Interviewer: The target is the bacterial ribosomal silencing factor RsfS: MEEIKKVVELLDEKKGEDIKIIDVEGISPITDYMIIASAETQKHARTMAENVKVKMKKDLGVNCEHLDGYDNGEWIIMDYFDFLVHIFLKNTREFYDIENLYRDSKEVAIND

The starting antibody Fv, numbered sequentially along each chain, is: VH: QVQLQQSGADLVRPGASVKLSCTASGFTLKRRYIHWVKQRPEQGLEWIGRIKVRKGSKKYAPKFQDKATLTADTSSNTAYLQLSSLTSEDTAVYYCGRGKLLISWGQGTTLTVSS VL: DIVMTQSQKLMSTSVGDRVSITCKASQILINFIAWYQQKPGQSPKPLIYLATSRHTGVPDRFTGSGSGTDFTLTINNVQSDDLADYFCLQPLLNPLTFGAGTKLELK

Modelled complex:
């Protein structure tokens, strides 16, 4: 949970929009949480991903195992051990409607 | 380099139990996902389940929930698949696989259940 | 369970050809698809993860494409060493499920 809060802070630091956390422990065998954020441009998405990758390692010693879609920038996936980070362009996020795919999941509030 | 070494072929009788092993070399199992996969020629690849080794957290495919038990021993760097109440349907090759997305596979263990 | 359908069970090709192997999911999987190559008597070898990303050491003539429900593994300039079975996998939803496989053989 500390790592997830840190990621949310780092996404927000670079002006990530509509940041949500979805608990998928009960439905996915490969991840416990998905952190979802929107970006305005491909460059904006890359900036958000870079900030998360660099500062998660610097501040918490936590490495991103896989980083996909960075060069394209429409949909970046960052693989952390217990969670995935998705950074979408807004229209790409609407098209896939990732939150609806996990309609049995619970949104997690970030208050503390 | 990085390898998953599985236990050798085994021949067992119906009704028995067996414990298959998957030993890591070149990396530690701690903080790793280890998957188990069953392969039969006509039925293809079937996912059995996975264990998160550090926490011992397990998930099983529904059809294997009463057949398989996944464990791990970090001191010996080994993951285990136990199969119970063996029948001829359990005759197969069993693979272990490393990583959330199955990025590395062991060589497989052939299990034969013969009356 | 999510069904992964590889409609082509067997494909015949020639060295130097371009081959496309398809995999269709029974529901939207975003880009959570992996591709594996398997030769007789061997364990599966990872080729592609997350629909388009090549695993280390995989030649760039292997490309993955698609999203949502329709996914493709393309082999450009087929080599004799590429003759094998090819499987897709969805690793996102419980239980993980594999396609039945596509065997690639020489004409």
């Amino acid at each position: 949970m500390e790592e997830i809060k840190k990621v949310v802070e780092l996404l927000d630091e670079k002006k990530g929009e509509d940041i949500k956390i979805i608990d998928v422990e009960g439905i996915s065998p490969i991840t416990d949480y998905m952190i979802i954020a929107s970006a305005e441009t491909q460059k904006h998405a890359r900036t958000m991903a870079e900030n998360v990758k660099v500062k998660m390692k610097k501040d918490l010693g936590v490495n991103c195992e896989h980083l996909d879609g960075y060069d394209n920038g429409e949909w970046i996936i960052m693989d952390y051990f217990d969670f995935l980070v998705h950074i979408f362009l807004k229209n790409t996020r609407e098209f896939y409607d990732i939150e609806n795919l996990y309609r049995d999941s619970k949104e997690v509030a970030i208050n503390d | 380099q990085v390898q998953l070494q599985q236990s050798g072929a085994d021949l067992v009788r119906p009704g028995a139990s067996v414990k298959l092993s998957c030993t890591a070399s070149g990396f530690t199992l701690k903080r790793r996902y280890i998957h188990w996969v069953k392969q039969r020629p006509e039925q293809g690849l079937e996912w059995i389940g996975r264990i998160k080794v550090r926490k011992g957290s397990k998930k099983y495919a529904p059809k294997f929930q009463d057949k398989a038990t996944l464990t791990a021993d970090t001191s010996s760097n080994t993951a285990y698949l136990q199969l119970s109440s063996l029948t001829s349907e359990d005759t197969a090759v069993y693979y272990c696989g490393r990583g959330k997305l199955l990025i590395s596979w062991g060589q497989g263990t052939t299990l034969t259940v013969s009356s | 369970d999510i069904v992964m359908t590889q409609s082509q069970k067997l494909m015949s090709t020639s060295v130097g050809d371009r081959v496309s192997i398809t995999c269709k999911a029974s529901q939207i999987l975003i880009n959570f698809i992996a591709w594996y190559q398997q030769k007789p008597g061997q364990s599966p070898k990872p080729l592609i993860y997350l629909a388009t990303s090549r695993h280390t050491g995989v030649p760039d003539r292997f490309t993955g494409s698609g999203s949502g429900t329709d996914f493709t593994l393309t082999i450009n300039n087929v080599q004799s060493d590429d003759l094998a079975d090819y499987f897709c996998l969805q690793p996102l939803l419980n239980p993980l499920t594999f396609g039945a496989g596509t065997k690639l053989e020489l004409k």

Designer: Every structure and binding outcome discussed here is a computational prediction rather than a measurement.

Interviewer: With H: and L: marking heavy- and light-chain residues, and target residues unprefixed, what do L:I30H, L:N94T and L:L96K do together?

Designer: Predicted binding is greatly reduced. In the starting design, L:I30 in CDR-L1 rests against W75, I98 and L101. In CDR-L3, L:N94 pairs backbones with I27 and joins L:L96 against P29. The variant cannot be placed reliably. Polar groups may suit these hydrophobic surfaces poorly, but no single mutation can be blamed.

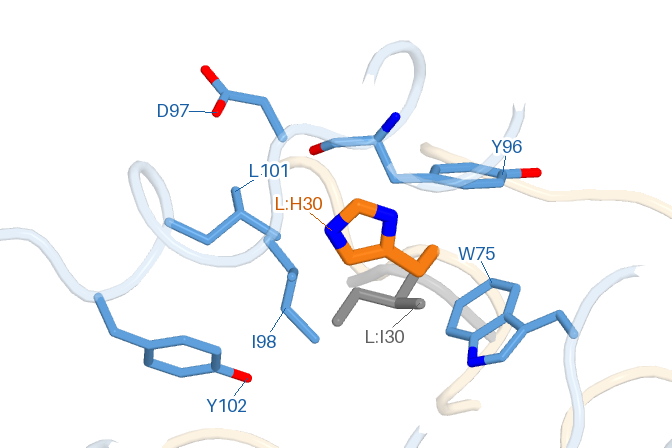
L:I30H, overlaid on the earlier pose, is shown near W75, I98 and L101, with the old side chain gray, the new one orange and target residues blue. Dashes in these pictures mark polar contacts in a single prediction; a bond that most other predictions lack is treated as absent in the text.

Interviewer: What about L:L92R, in CDR-L3?

Designer: It is expected to hurt. The leucine lies against Y102 and hydrogen-bonds through its backbone to S28. Arginine instead contacts L101 and forms hydrogen bonds with L101 and Y102, while H:K59 leaves P29 and L:F32 leaves L84. A long, charged side chain may fit awkwardly here.

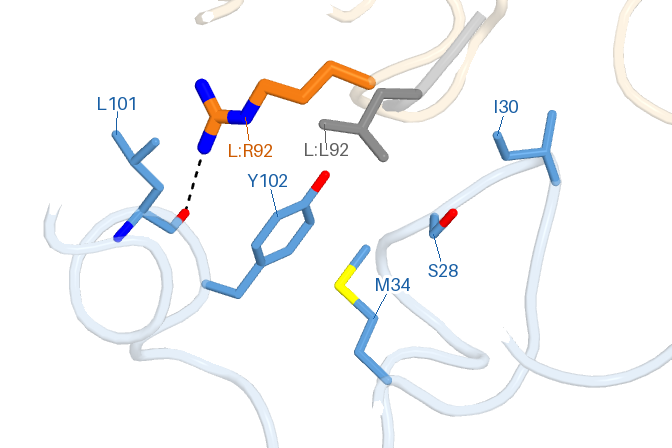
L:L92R is shown with S28, L101 and Y102.

Interviewer: And H:H35L, in CDR-H1?

Designer: It underperforms in silico. The histidine only grazes I30, yet with leucine the pose becomes uncertain. That faint contact hardly explains the loss; perhaps histidine supports the surrounding loops.

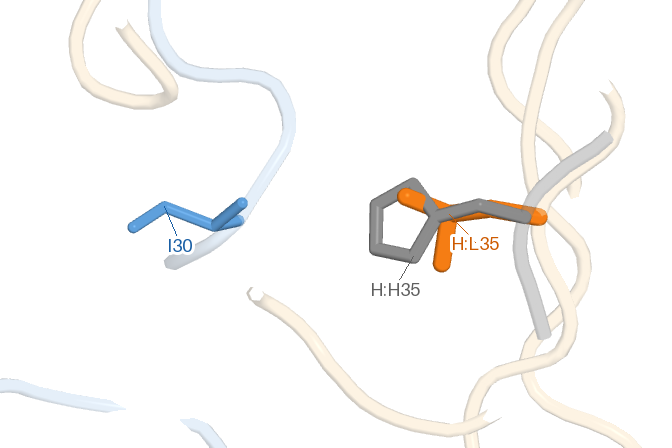
H:H35L is shown with target I30.

Interviewer: How does L:L92A fare?

Designer: This variant is expected to be a much stronger binder and becomes the incumbent. Alanine gives up leucine's packing on Y102, and its backbone hydrogen bond moves from S28 to Y102. L:F32 trades L84 and H86 for I98 and L101. Arginine also bonded to Y102, so the likelier advantage is small size, letting the light chain settle against these helical residues.

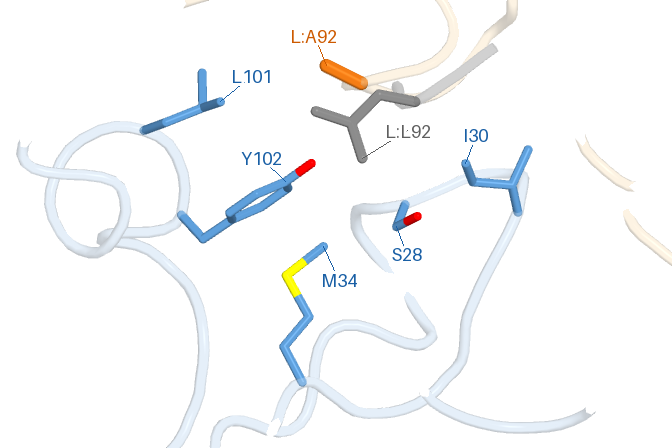
L:L92A is shown with S28, L101 and Y102.

Interviewer: What happens with L:I30L?

Designer: Predicted binding is essentially unchanged, so the incumbent stays. Either side chain nestles among W75, Y96, I98 and L101, suggesting that this patch accepts both aliphatic shapes.

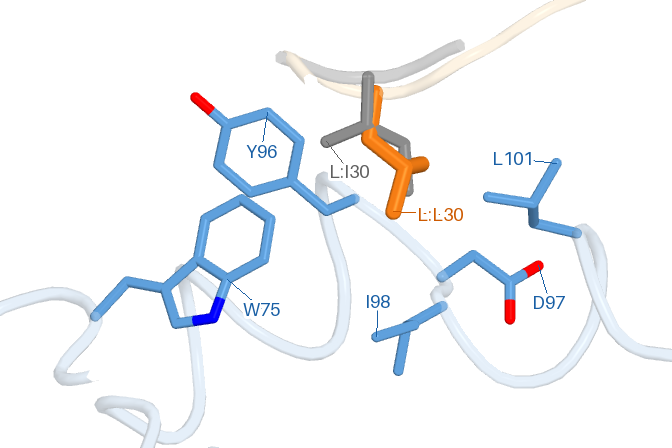
L:I30L is shown with W75, Y96, I98 and L101.

Interviewer: The next step combines H:R32E, H:R54I, L:S53N and L:P91V.

Designer: Predicted binding is improved, and all four are carried forward. The arginines, in CDR-H1 and CDR-H2, surrender their salt bridges to E65 and D82, respectively. Position L:53 skims D68 before and after, and L:V91 only brushes P29 and I30, where proline packed against I30. L:N94 gains a hydrogen bond to the G26 backbone. These contacts do not clearly explain the gain, and no mutation can take individual credit.

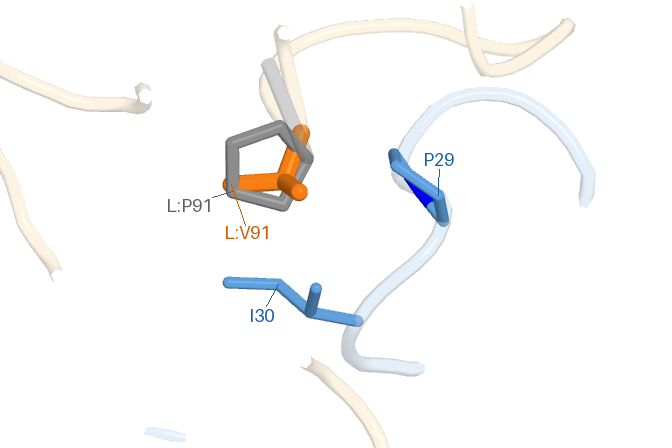
L:P91V is shown with target P29 and I30.

Interviewer: What comes of H:K58T, H:I103S and L:L96M?

Designer: The combination outperforms in silico and becomes the incumbent. Neither heavy-chain position holds a lasting target contact, before or after. Methionine covers P29 as leucine did, and H:L101 in CDR-H3 now meets I30. A better fit around this target loop is plausible, but the contributions cannot be separated.

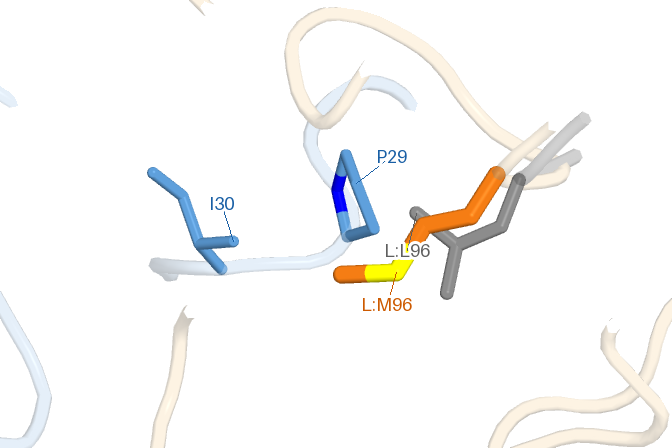
L:L96M is shown with target P29 and I30.

Interviewer: What does L:N94A do?

Designer: It is predicted to be harmless, with no advantage, so asparagine stays. Alanine loses the G26 hydrogen bond and the packing on I27, but retains the backbone pairing with I27 and the contact with P29. The main chain seems to matter more here than the amide.

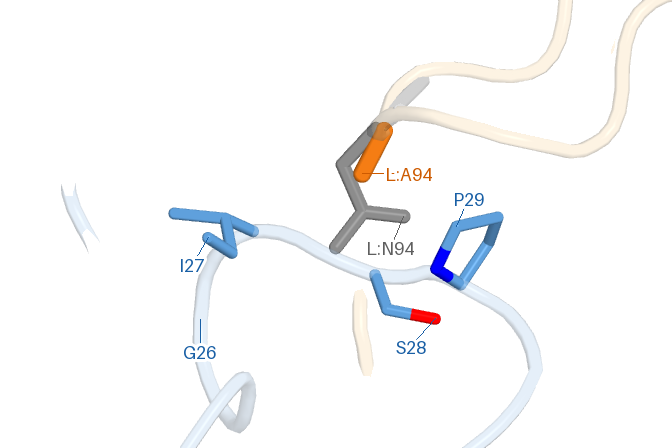
L:N94A is shown with G26, I27 and P29.

Interviewer: Suppose H:K30I and H:S57T accompany L:I30L.

Designer: Together they are expected to hurt. Both heavy-chain positions remain without stable target contacts, and L:L30 keeps isoleucine's partners. However, H:K100 loses its hydrogen bond to I30 and its packing on F81, and L:F32 leaves W75. Since L:I30L was neutral on an earlier incumbent, an indirect heavy-chain effect is possible, though unproven.

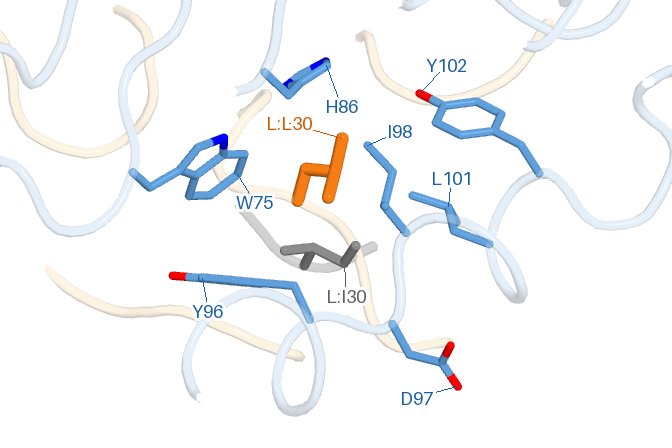
L:I30L is shown with W75, Y96, I98 and L101.

Interviewer: And H:L101F, in CDR-H3?

Designer: Predicted binding is about the same, and leucine is retained. Both residues lean on I30, so the aromatic ring appears to fit without adding much.

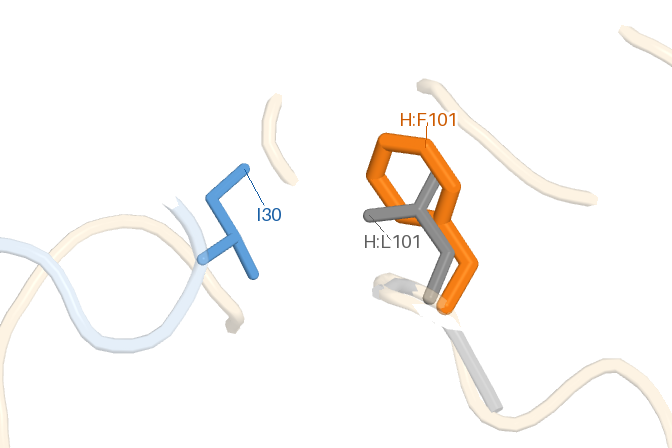
H:L101F is shown with target I30.

Interviewer: How about H:Y33F, H:K52N, H:K59N and L:N94P?

Designer: That variant is expected to be a far weaker binder. Phenylalanine lacks the hydroxyl with which H:Y33 bonds to the I30 and F81 backbones. H:N52 replaces salt bridges to D32 and D82 with a hydrogen bond to D32, while position H:59 stays marginal. Proline has no backbone NH, and the pairing of L:94 with I27 disappears. Losing these backbone bonds is a plausible cause, although this step isolates none of them.

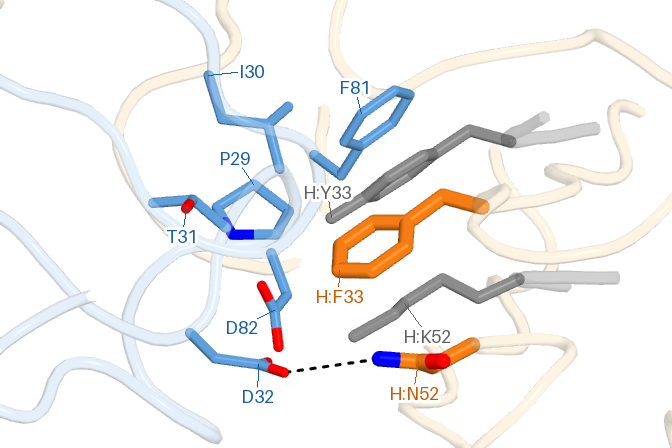
H:Y33F and H:K52N are shown with I30, D32, F81 and D82.

Interviewer: What about H:L29I, in CDR-H1?

Designer: It is predicted to be neutral and is not adopted. Neither residue engages the target consistently, and the swap preserves size and hydrophobicity.

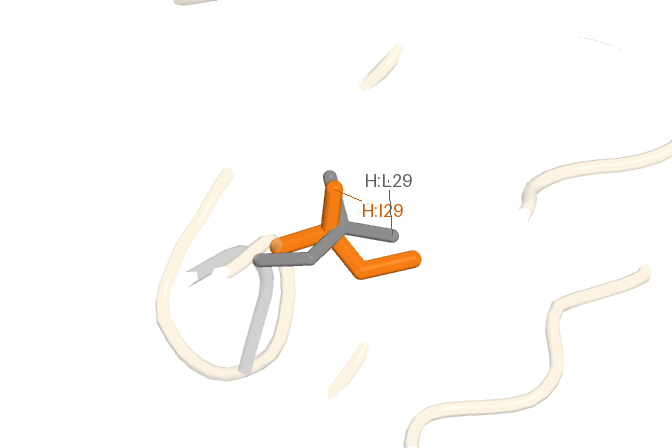
H:L29I is shown with no target residue close enough to draw.

Interviewer: And H:K52I, in CDR-H2?

Designer: Predicted binding is roughly unchanged, so lysine stays. Isoleucine sacrifices the salt bridges to D32 and D82 but packs against F81. Nearby H:K55 takes over both aspartates, which may compensate.

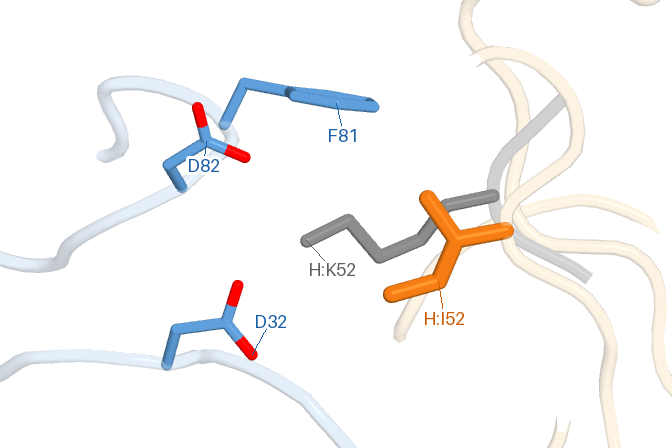
H:K52I is shown with D32, F81 and D82.

Interviewer: What does L:H55N do, in CDR-L2?

Designer: It is expected to make little difference, and the incumbent stands. Neither histidine nor asparagine maintains contact with the target.

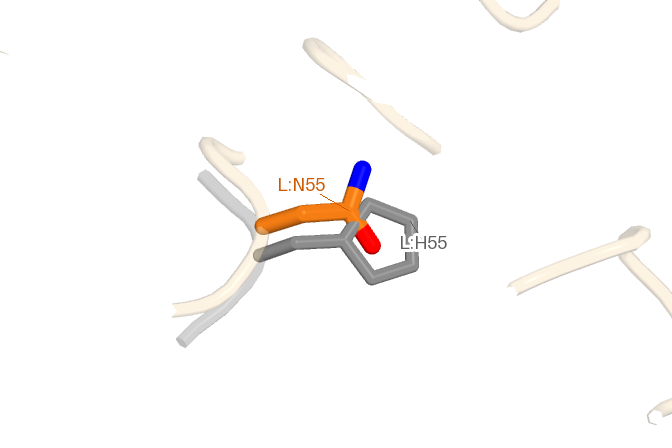
L:H55N is shown with no target residue close enough to draw.

Interviewer: What of L:Y49N, L:L50F, L:A92L and L:N94R together?

Designer: They underperform badly in silico and are dropped. Framework position L:49 loses its faint contact with H66 and D68, while L:F50 presses against I30, D68 and I77. L:L92 packs on Y102 again, and L:R94 preserves the hydrogen bonds to G26 and I27. Across the interface, H:Y33 and H:K100 both lose their bonds to the I30 backbone. Restored bulk at L:92 is a suspect, given alanine's earlier advantage, but the other mutations may contribute.

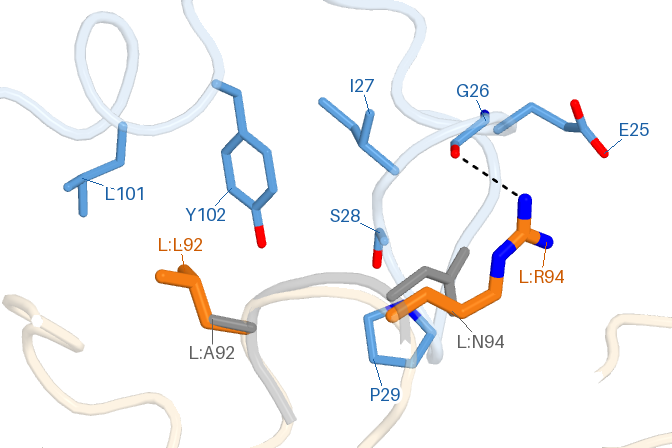
L:N94R and L:A92L are shown with G26, I27, P29 and Y102.

Interviewer: Which design is best overall?

Designer: The one carrying H:R32E, H:R54I, H:K58T, H:I103S, L:S53N, L:P91V, L:L92A and L:L96M. Its predicted binding is greatly improved over the start, and its interface is modelled confidently.

Its sequence is: VH: QVQLQQSGADLVRPGASVKLSCTASGFTLKREYIHWVKQRPEQGLEWIGRIKVIKGSTKYAPKFQDKATLTADTSSNTAYLQLSSLTSEDTAVYYCGRGKLLSSWGQGTTLTVSS VL: DIVMTQSQKLMSTSVGDRVSITCKASQILINFIAWYQQKPGQSPKPLIYLATNRHTGVPDRFTGSGSGTDFTLTINNVQSDDLADYFCLQVALNPMTFGAGTKLELK

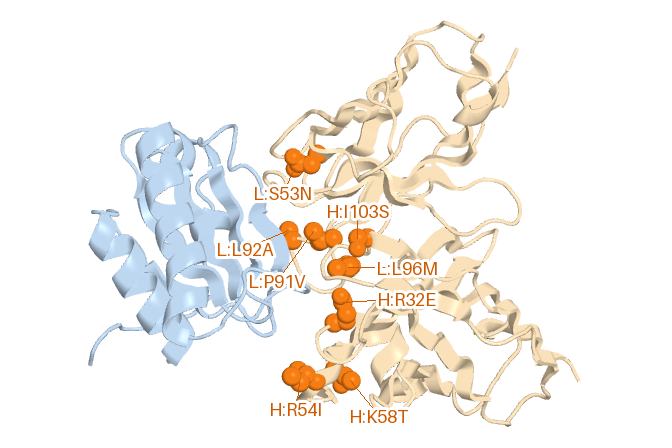
The whole final complex is shown with the target pale blue, the binder pale orange and side chains that differ from the start as orange spheres.

Interviewer: What does this target want from a binder?

Designer: The predictions favor a hold on the target loop from G26 to D32. H:Y33 and H:K100 hydrogen-bond to the I30 and F81 backbones, and L:94 pairs with I27, using either asparagine or alanine. Hydrophobic side chains at L:96 and H:101 cover P29 and I30. Positive charges meet the acidic residues: H:K100 at D79, H:R31 at E65, and H:K52, or alternatively H:K55, at D32 and D82.

On the W75, I98 and L101 patch, they favor an aliphatic L:30 beside aromatic L:F32, with L:L93 against L101 and Y102. The clearest single preference is a small alanine at L:92.

They disfavor leucine or arginine at L:92 and leucine at H:35. More tentatively, because the evidence comes from combined mutations, avoid polar replacements at L:30 and L:96, proline at L:94, and removing the H:Y33 hydroxyl.